The starting design was a nanobody directed at a bacterial carrier domain-containing protein.

Target sequence: MRETNLDPAIKAIFGQVFEVRPEEITNQTRRGDLERWDSLGHLVLLEALREEFRIEIEPEQALEMETVGDVKRVVTTLLNEKDSR

Starting nanobody: QVQLQESGGGLVQAGGSLRLSCAVSGSTGRILAIGWYRQAPGKQREFVASIILRSITSYRDSVKGRFTISRDNAKNTVYLQMNSLKPEDTAVYYCNADVLDPDNAGVSYEYWGQGTQVTVSS

In silico complex, binder last:
């Protein structure tokens, strides 16, 4: 058994929402770097994250999501909280 | 703790169909990905199809349009419907899953089933 992070799952969501290939994305990729990651695209991303991970994302948490790395960190935190299980 | 049990393999004529099942049992955290790999004699194990998270599907190019992956959450089972089978689909098919540690979402574990033989005769 080996430790695995959320990268493949996050990249799959990004690929679906923003129509990009996984290799076009790094943890440093930020809002505006992807054409479709504008204000509307961010809302679509949030809904996809909510539905696919079955988590609740508060407005403050959504504001923290500036990079792909931020998205991973916020989702990880929410999955670890009692309310997200 | 997680166990994956495949079934549904067998011998079938070219052009025929089979449906594989993978039953998931044991204490499970969230499933990040679950799907199928296959290995023919003398070849490396290769990806076939998967469901990522709840609904995102992915397929090997050579099986697109012929194979369909699906899941039944009530039965905790994942299916691979294989249509228009060809001799080159002959292999042992393995169920594979990445499952999050229920206590640490930064950690996941990979599980494999024991495999089920699919043989497609010409």
């Amino acid at each position: 058994m080996r430790e695995t992070n959320l990268d493949p799952a996050i990249k799959a969501i990004f690929g679906q929402v923003f129509e990009v290939r996984p290799e076009e994305i790094t943890n440093q990729t930020r809002r505006g770097d992807l054409e479709r990651w504008d204000s509307l695209g961010h809302l679509v991303l949030l809904e996809a994250l909510r539905e696919e991970f079955r988590i609740e994302i508060e407005p403050e948490q959504a504001l923290e999501m500036e990079t792909v790395g931020d998205v991973k960190r916020v989702v990880t935190t929410l999955l670890n909280e009692k309310d997200s299980r | 703790q997680v166990q994956l049990q495949e079934s549904g393999g067998g011998l079938v004529q070219a052009g025929g169909s089979l449906r594989l099942s993978c039953a998931v049992s044991g204490s499970t955290g969230r499933i990040l990905a679950i799907g199928w790999y296959r290995q023919a004699p003398g070849k490396q194990r290769e990806f076939v199809a998967s469901i990522i998270l709840r609904s995102i599907t992915s397929y090997r190019d050579s099986v697109k349009g012929r194979f369909t992956i699906s899941r039944d959450n009530a039965k905790n089972t994942v299916y691979l419907q294989m249509n228009s089978l060809k001799p080159e689909d002959t292999a042992v098919y393995y169920c594979n899953a990445d499952v999050l540690d229920p206590d640490n979402a930064g950690v996941s574990y990979e599980y494999w089933g024991q495999g089920t033989q699919v043989t497609v005769s010409s």

Residues are numbered sequentially along each chain, and belong to the binder unless marked as the target's. CDR2 lay against the target's helices, with I52, L53 and I56 covering a largely nonpolar patch formed by target A9, A12, I13 and F53, while R54 and S55 hydrogen-bonded to target E52. CDR1 reached target L6, F53 and L79, and CDR3 met the target's N-terminal segment and its N80. All structures and outcomes were computed, and none was confirmed by experiment.

The first candidate was R30->I/I56->L. In CDR1, R30 had hydrogen-bonded to the backbone of target F53 and touched target L79; in CDR2, I56 had rested on target A12, I13 and E52. With these changes, predicted affinity increased, and both were carried forward. I30 lay against target K82, and L56 kept its predecessor's partners. New polar links may have helped, including a salt bridge from D98 to target R2 and a hydrogen bond from R54 to the backbone of target E51.

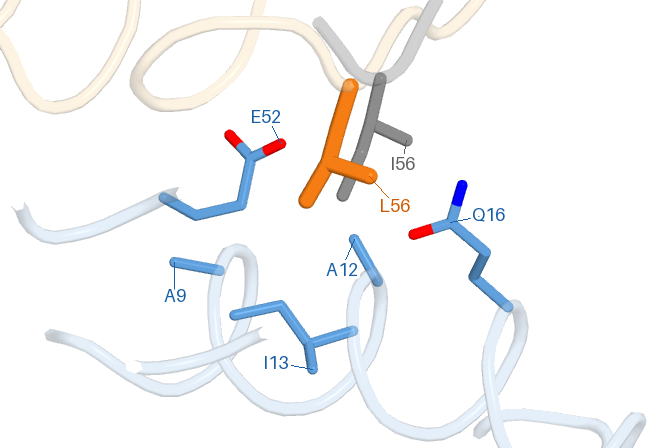
I56->L beside target A12, I13 and E52, with the old side chain gray, the new one orange and target residues blue. Each close-up shows one of several predicted models, with close polar atoms joined by dashes; only those that persist from model to model count as bonds in the text.

S55->L/D98->G altered the serine bonded to target E52 and the CDR3 aspartate paired with target R2. It was likely a far poorer binder than the best design so far. No reliable placement emerged, plausibly because leucine cannot donate a side-chain hydrogen bond and glycine cannot form a salt bridge.

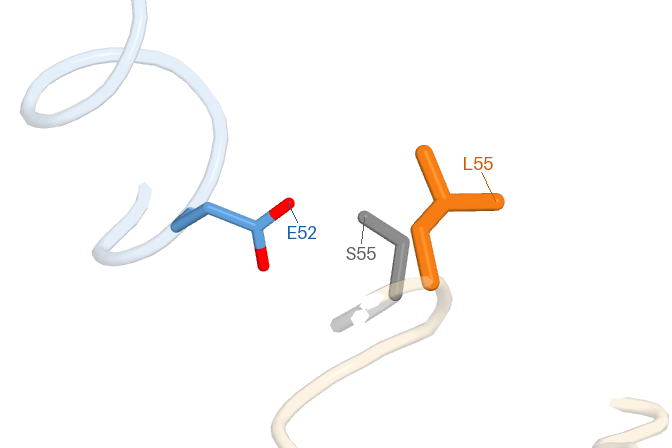
S55->L laid onto the earlier pose near target E52.

I30->Y/P102->H replaced the isoleucine against target K82 and a CDR3 proline that grazed target D83. The prediction classed it as affinity-reducing. Y30 hydrogen-bonded to the backbone of target E52, while H102 remained peripheral. The new bond evidently did not offset the cost, perhaps lost packing or a less rigid loop.

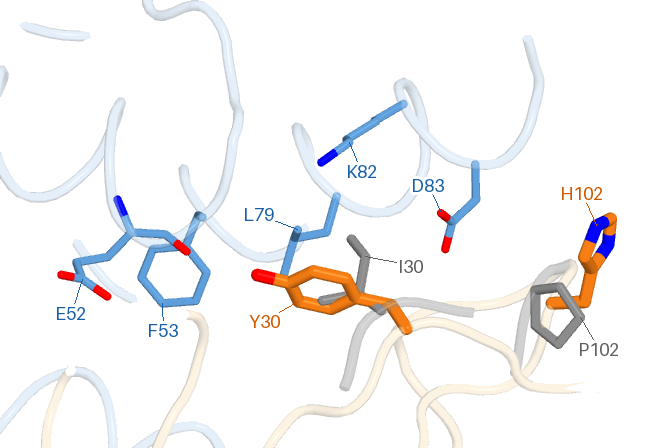
I30->Y/P102->H among target E52, K82 and D83.

In S55->M/E110->W, the original residues had hydrogen-bonded to target E52 and formed a salt bridge with target R2, respectively. Grafting these changes onto the best design so far greatly loosened its modelled grip. The complex could not be placed with confidence. Again, two polar partners of charged target residues had given way to largely nonpolar side chains.

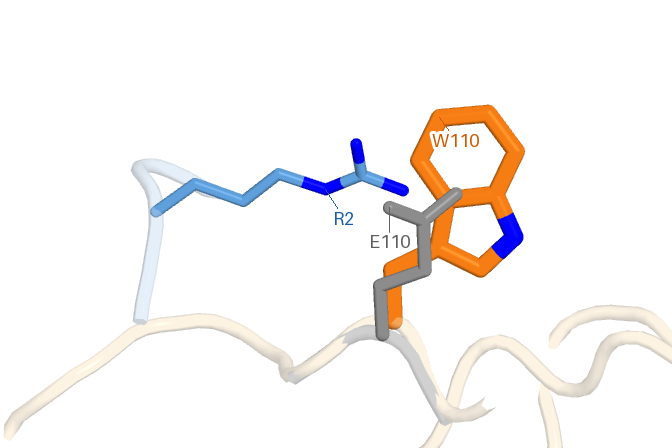
E110->W laid onto the earlier pose near target R2.

L32->R/Y109->Q changed the CDR1 leucine touching target L6 and the CDR3 tyrosine touching target M1. Binding was expected to fall sharply. No dependable pose was found; a charge beside leucine and the loss of a ring beside methionine could each have disrupted hydrophobic contact.

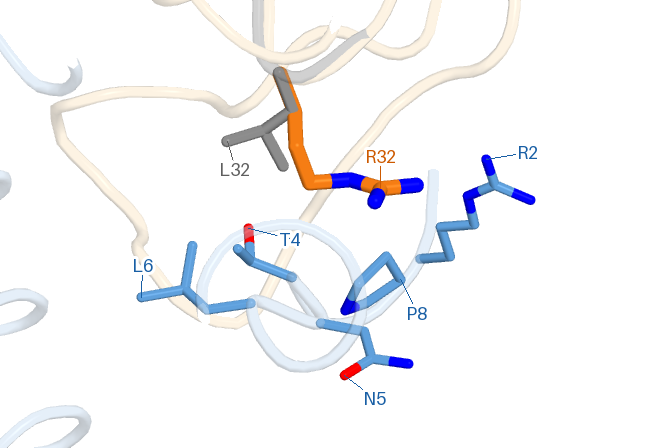
L32->R laid onto the earlier pose near target N5 and L6.

L53->P/L100->G involved a leucine seated on target A9, E52 and F53 and another on target T4. With this pair, predicted affinity dropped steeply. The binding mode became uncertain. Proline restricts the backbone and glycine has no side chain, so both loops may have lost shape as well as packing.

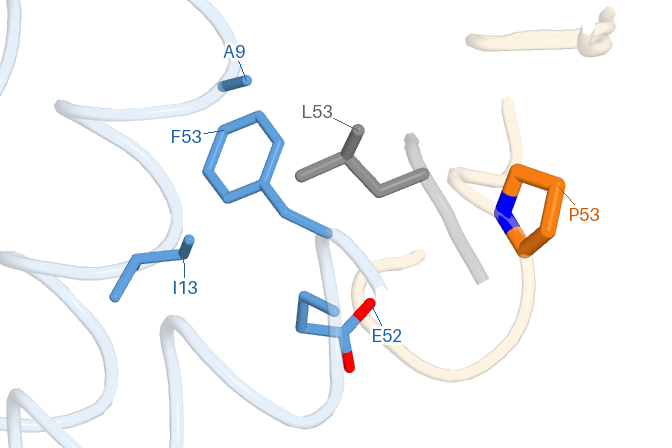
L53->P laid onto the earlier pose near target A9, E52 and F53.

L56->I/D98->N restored the original residue over target A12, I13 and E52, and neutralised the partner of target R2. This was likely a much weaker binder than the best design so far. I56 touched the same residues, but N98 made no lasting contact, and L100 and A105 lost their links to target T4. The missing salt bridge offered one explanation, although undoing the earlier leucine change may also have counted.

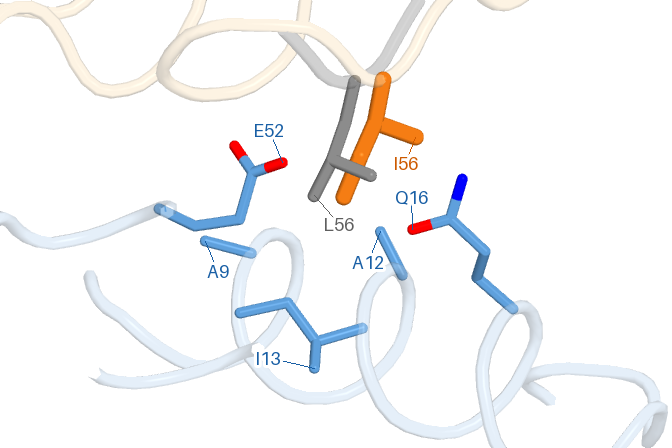
L56->I beside target A12, I13 and E52.

G106->L/S108->Q changed two CDR3 residues whose backbones hydrogen-bonded to the target's N-terminal segment, G106 to target T4 and S108 to target R2 and T4. The prediction classed the pair as affinity-enhancing, and it became the best design so far. Backbone pairing with both target residues survived. L106 now reached target N80, while Q108 lay along target R2 and T4 and bonded to the backbone of target N5. The longer side chains apparently added enough contact to outweigh the loss of E110's salt bridge.

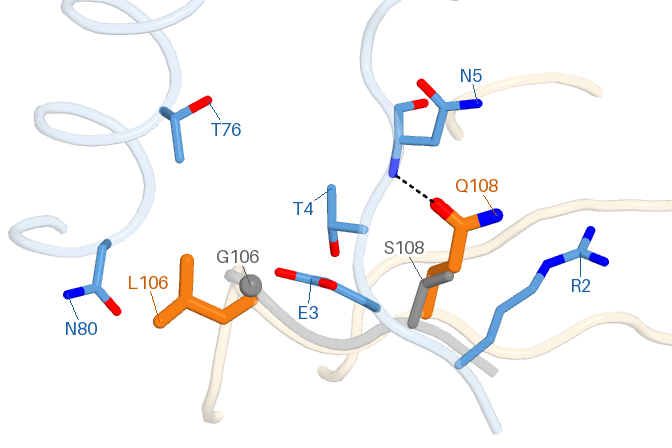
G106->L/S108->Q among target R2, T4, N5 and N80.

S55->T/L106->Y concerned the serine bonded to target E52 and the leucine spanning target T4 and N80. Adding these changes tightened the modelled grip, and both were kept. T55 preserved the hydrogen bonds and also pressed against target E52, while Y106 extended to target T76. Threonine, unlike leucine or methionine, retained the hydroxyl, so each change probably added surface without sacrificing a bond.

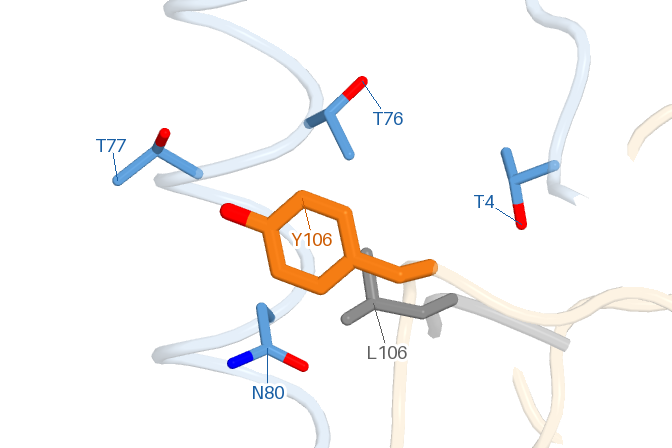
L106->Y beside target T4, T76 and N80.

In I52->S/D101->E, the isoleucine had covered target A9 and A12, and the aspartate had only brushed target D83. Binding was expected to decline greatly. No trustworthy pose resulted. A small polar serine would cover two alanines poorly, making it the likelier cause, though it was not tested alone.

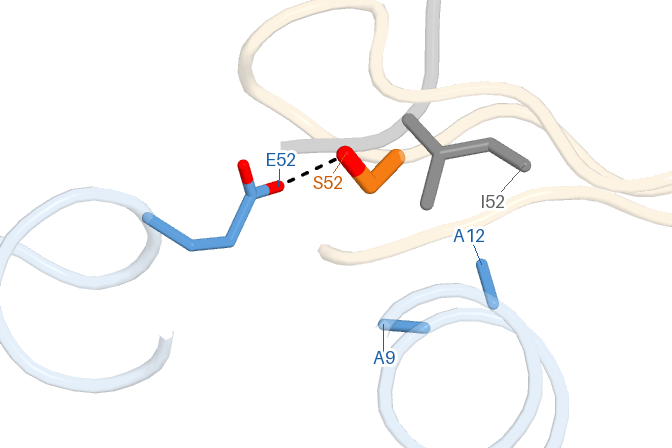
I52->S beside target A9 and A12.

L53->F/D103->N changed the leucine now nestled among target A9, I13, E52 and F53, and an aspartate at the fringe of target N80 and D83. Predicted affinity fell heavily. F53 reached target L6 and L79 but left target A9 and I13, while I30, L32 and I52 each lost a contact; N103 stayed marginal. The ring seemed too bulky to fit without displacing its neighbours.

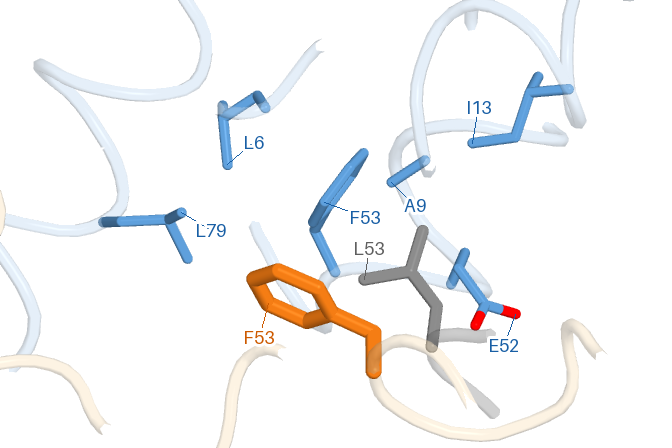
L53->F among target L6, A9, I13, F53 and L79.

I30->L/L53->M exchanged the isoleucine, by then resting on target L79, and the same CDR2 leucine. The candidate was likely a far poorer binder than the best design so far. L30 scarcely reached target L79, M53 missed target I13, and R54 lost its bond to target E51. Both replacements were hydrophobic, suggesting that exact shape mattered.

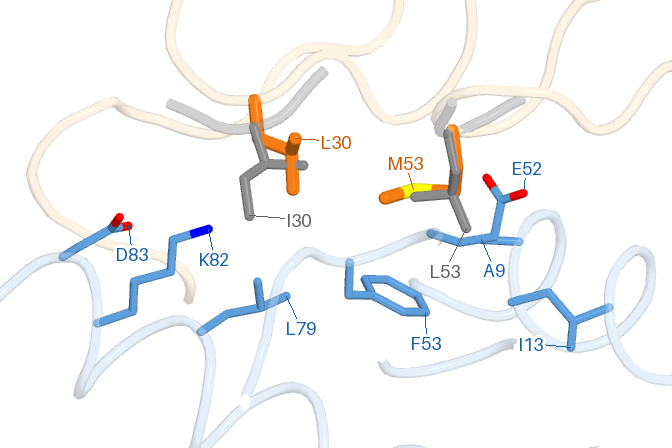
I30->L/L53->M near target I13, F53 and L79.

R54->N/V107->I replaced an arginine that bonded to target E51 and E52 and lay against the target's own R54, and a valine touching target M1 and T4. It was classed as reducing predicted affinity. N54 bonded only to target E52, and I107 lost target M1. Removing the like-charge pairing brought no net benefit, perhaps because arginine's reach was worth more.

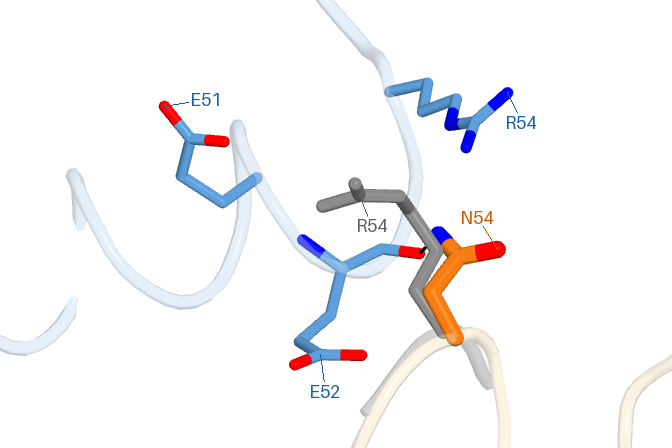
R54->N near target E51, E52 and R54.

T55->S/Q108->S reverted the residues lying against target E52 and along target R2, T4 and N5. These reversions loosened the modelled grip. S55 kept its hydrogen bonds but lost the packing, and S108 retained only its backbone pairing with target R2, consistent with the larger side chains having supplied useful surface.

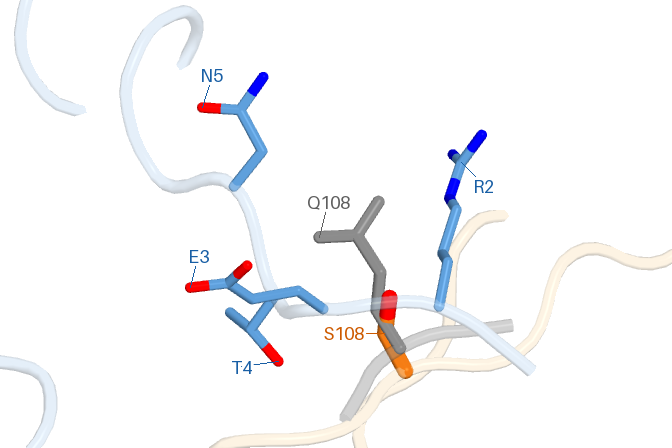
Q108->S beside target R2, T4 and N5.

L32->E/R54->E put acids in place of the leucine on target L6 and the arginine at target E51 and E52. Binding was expected to weaken greatly. No convincing pose remained. Position 32 had again acquired a charge beside a hydrophobic partner, and E54 may have been repelled by the target's glutamates despite the nearby target R54.

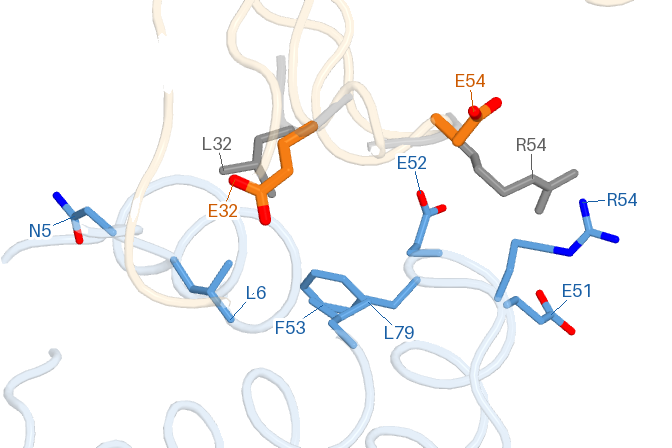
L32->E/R54->E laid onto the earlier pose near target L6, E51, E52 and R54.

L53->G/Q108->T shortened the leucine in the helical patch and the glutamine along the target's N-terminal segment. Predicted affinity decreased sharply, and the placement became unreliable. Glycine would leave target A9, I13 and F53 less covered, while threonine probably could not reach target N5.

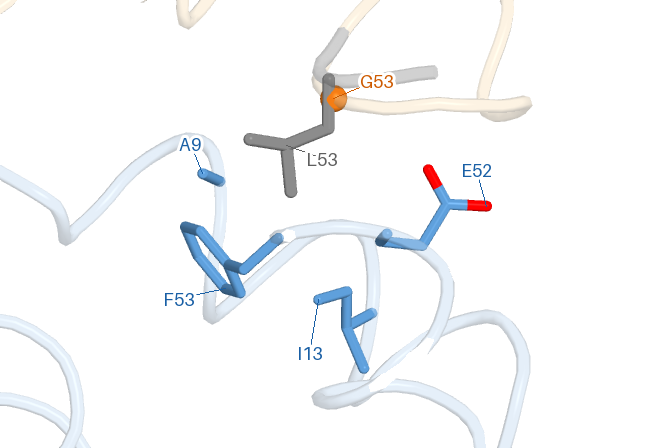
L53->G laid onto the earlier pose near target A9, I13 and F53.

P102->A/Y109->Q altered the proline skimming target D83 and the tyrosine on target M1. It was likely a much poorer binder than the best design so far. As with the earlier candidate containing Q109, no firm pose emerged, which cast suspicion on glutamine there, although losing proline might also have loosened CDR3.

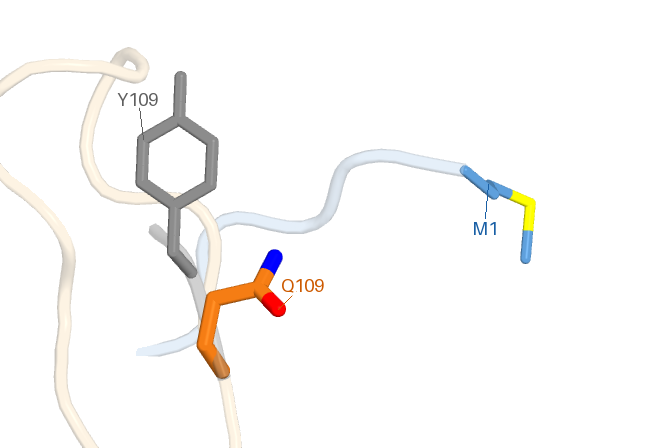
Y109->Q beside target M1.

T55->S/Y109->D again changed the residues against target E52 and M1. The prediction classed it as affinity-reducing. S55 lost its packing, but D109 still touched target M1 and hydrogen-bonded to its backbone. An aromatic ring was therefore not required to hold the pose, and the contacts did not fully explain why the glutamine candidates fared worse.

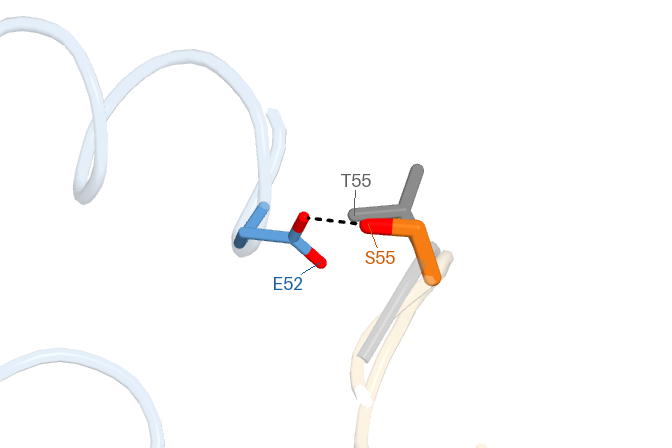
T55->S beside target E52.

L53->I/P102->I replaced the leucine among target A9, I13, E52 and F53 and the proline near target D83. Grafting them on greatly weakened the modelled grip. No credible pose was obtained. Isoleucine branches closer to the backbone and may have fitted the patch poorly, though the proline's loss could have contributed.

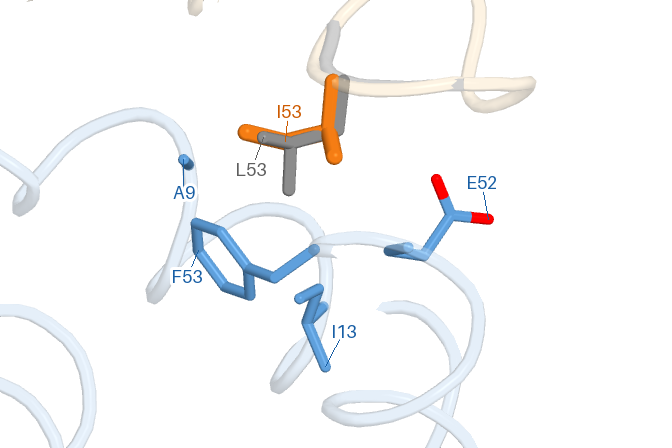
L53->I laid onto the earlier pose near target A9, I13 and F53.

The best design overall carried R30->I/S55->T/I56->L/G106->Y/S108->Q. It was predicted to bind far better than the start, with a confidently modelled interface.

Final nanobody: QVQLQESGGGLVQAGGSLRLSCAVSGSTGIILAIGWYRQAPGKQREFVASIILRTLTSYRDSVKGRFTISRDNAKNTVYLQMNSLKPEDTAVYYCNADVLDPDNAYVQYEYWGQGTQVTVSS

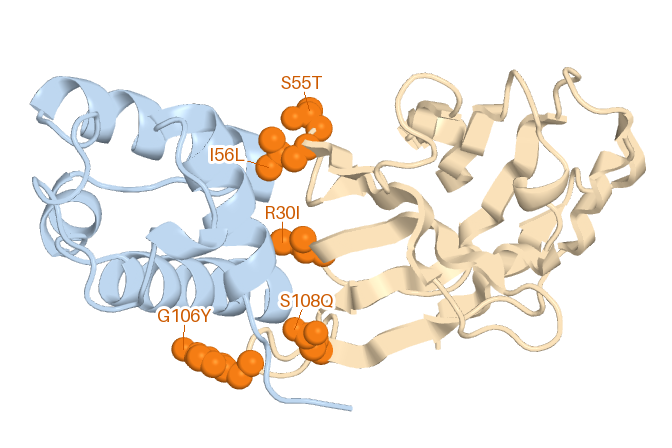
The final complex, with the target pale blue, the binder pale orange and side chains that differ from the start as orange spheres.

Because changes came in pairs, the preferences at single positions remained inferences. On the target's helices, the predictions favored closely fitting aliphatic side chains: I52, L53 and L56 over target A9, A12, I13 and F53, with L32 on target L6 and I30 on target L79. Every candidate that replaced L53 fared far worse. Around target E51 and E52, they favored a long basic residue at 54 and a small hydroxyl-bearing one at 55, preferably threonine.

Along the target's N-terminal segment, the predictions favored CDR3 backbone pairing reinforced by larger side chains, with Y106 reaching target T76 and N80, Q108 reaching target N5, and V107 and Y109 on target M1. They also favored retaining D98 and the peripheral P102. They disfavored charge at 32, an acid at 54, nonpolar bulk at 55, glutamine at 109, and shrinking or reshaping the hydrophobic side chains of CDR2 in the final design.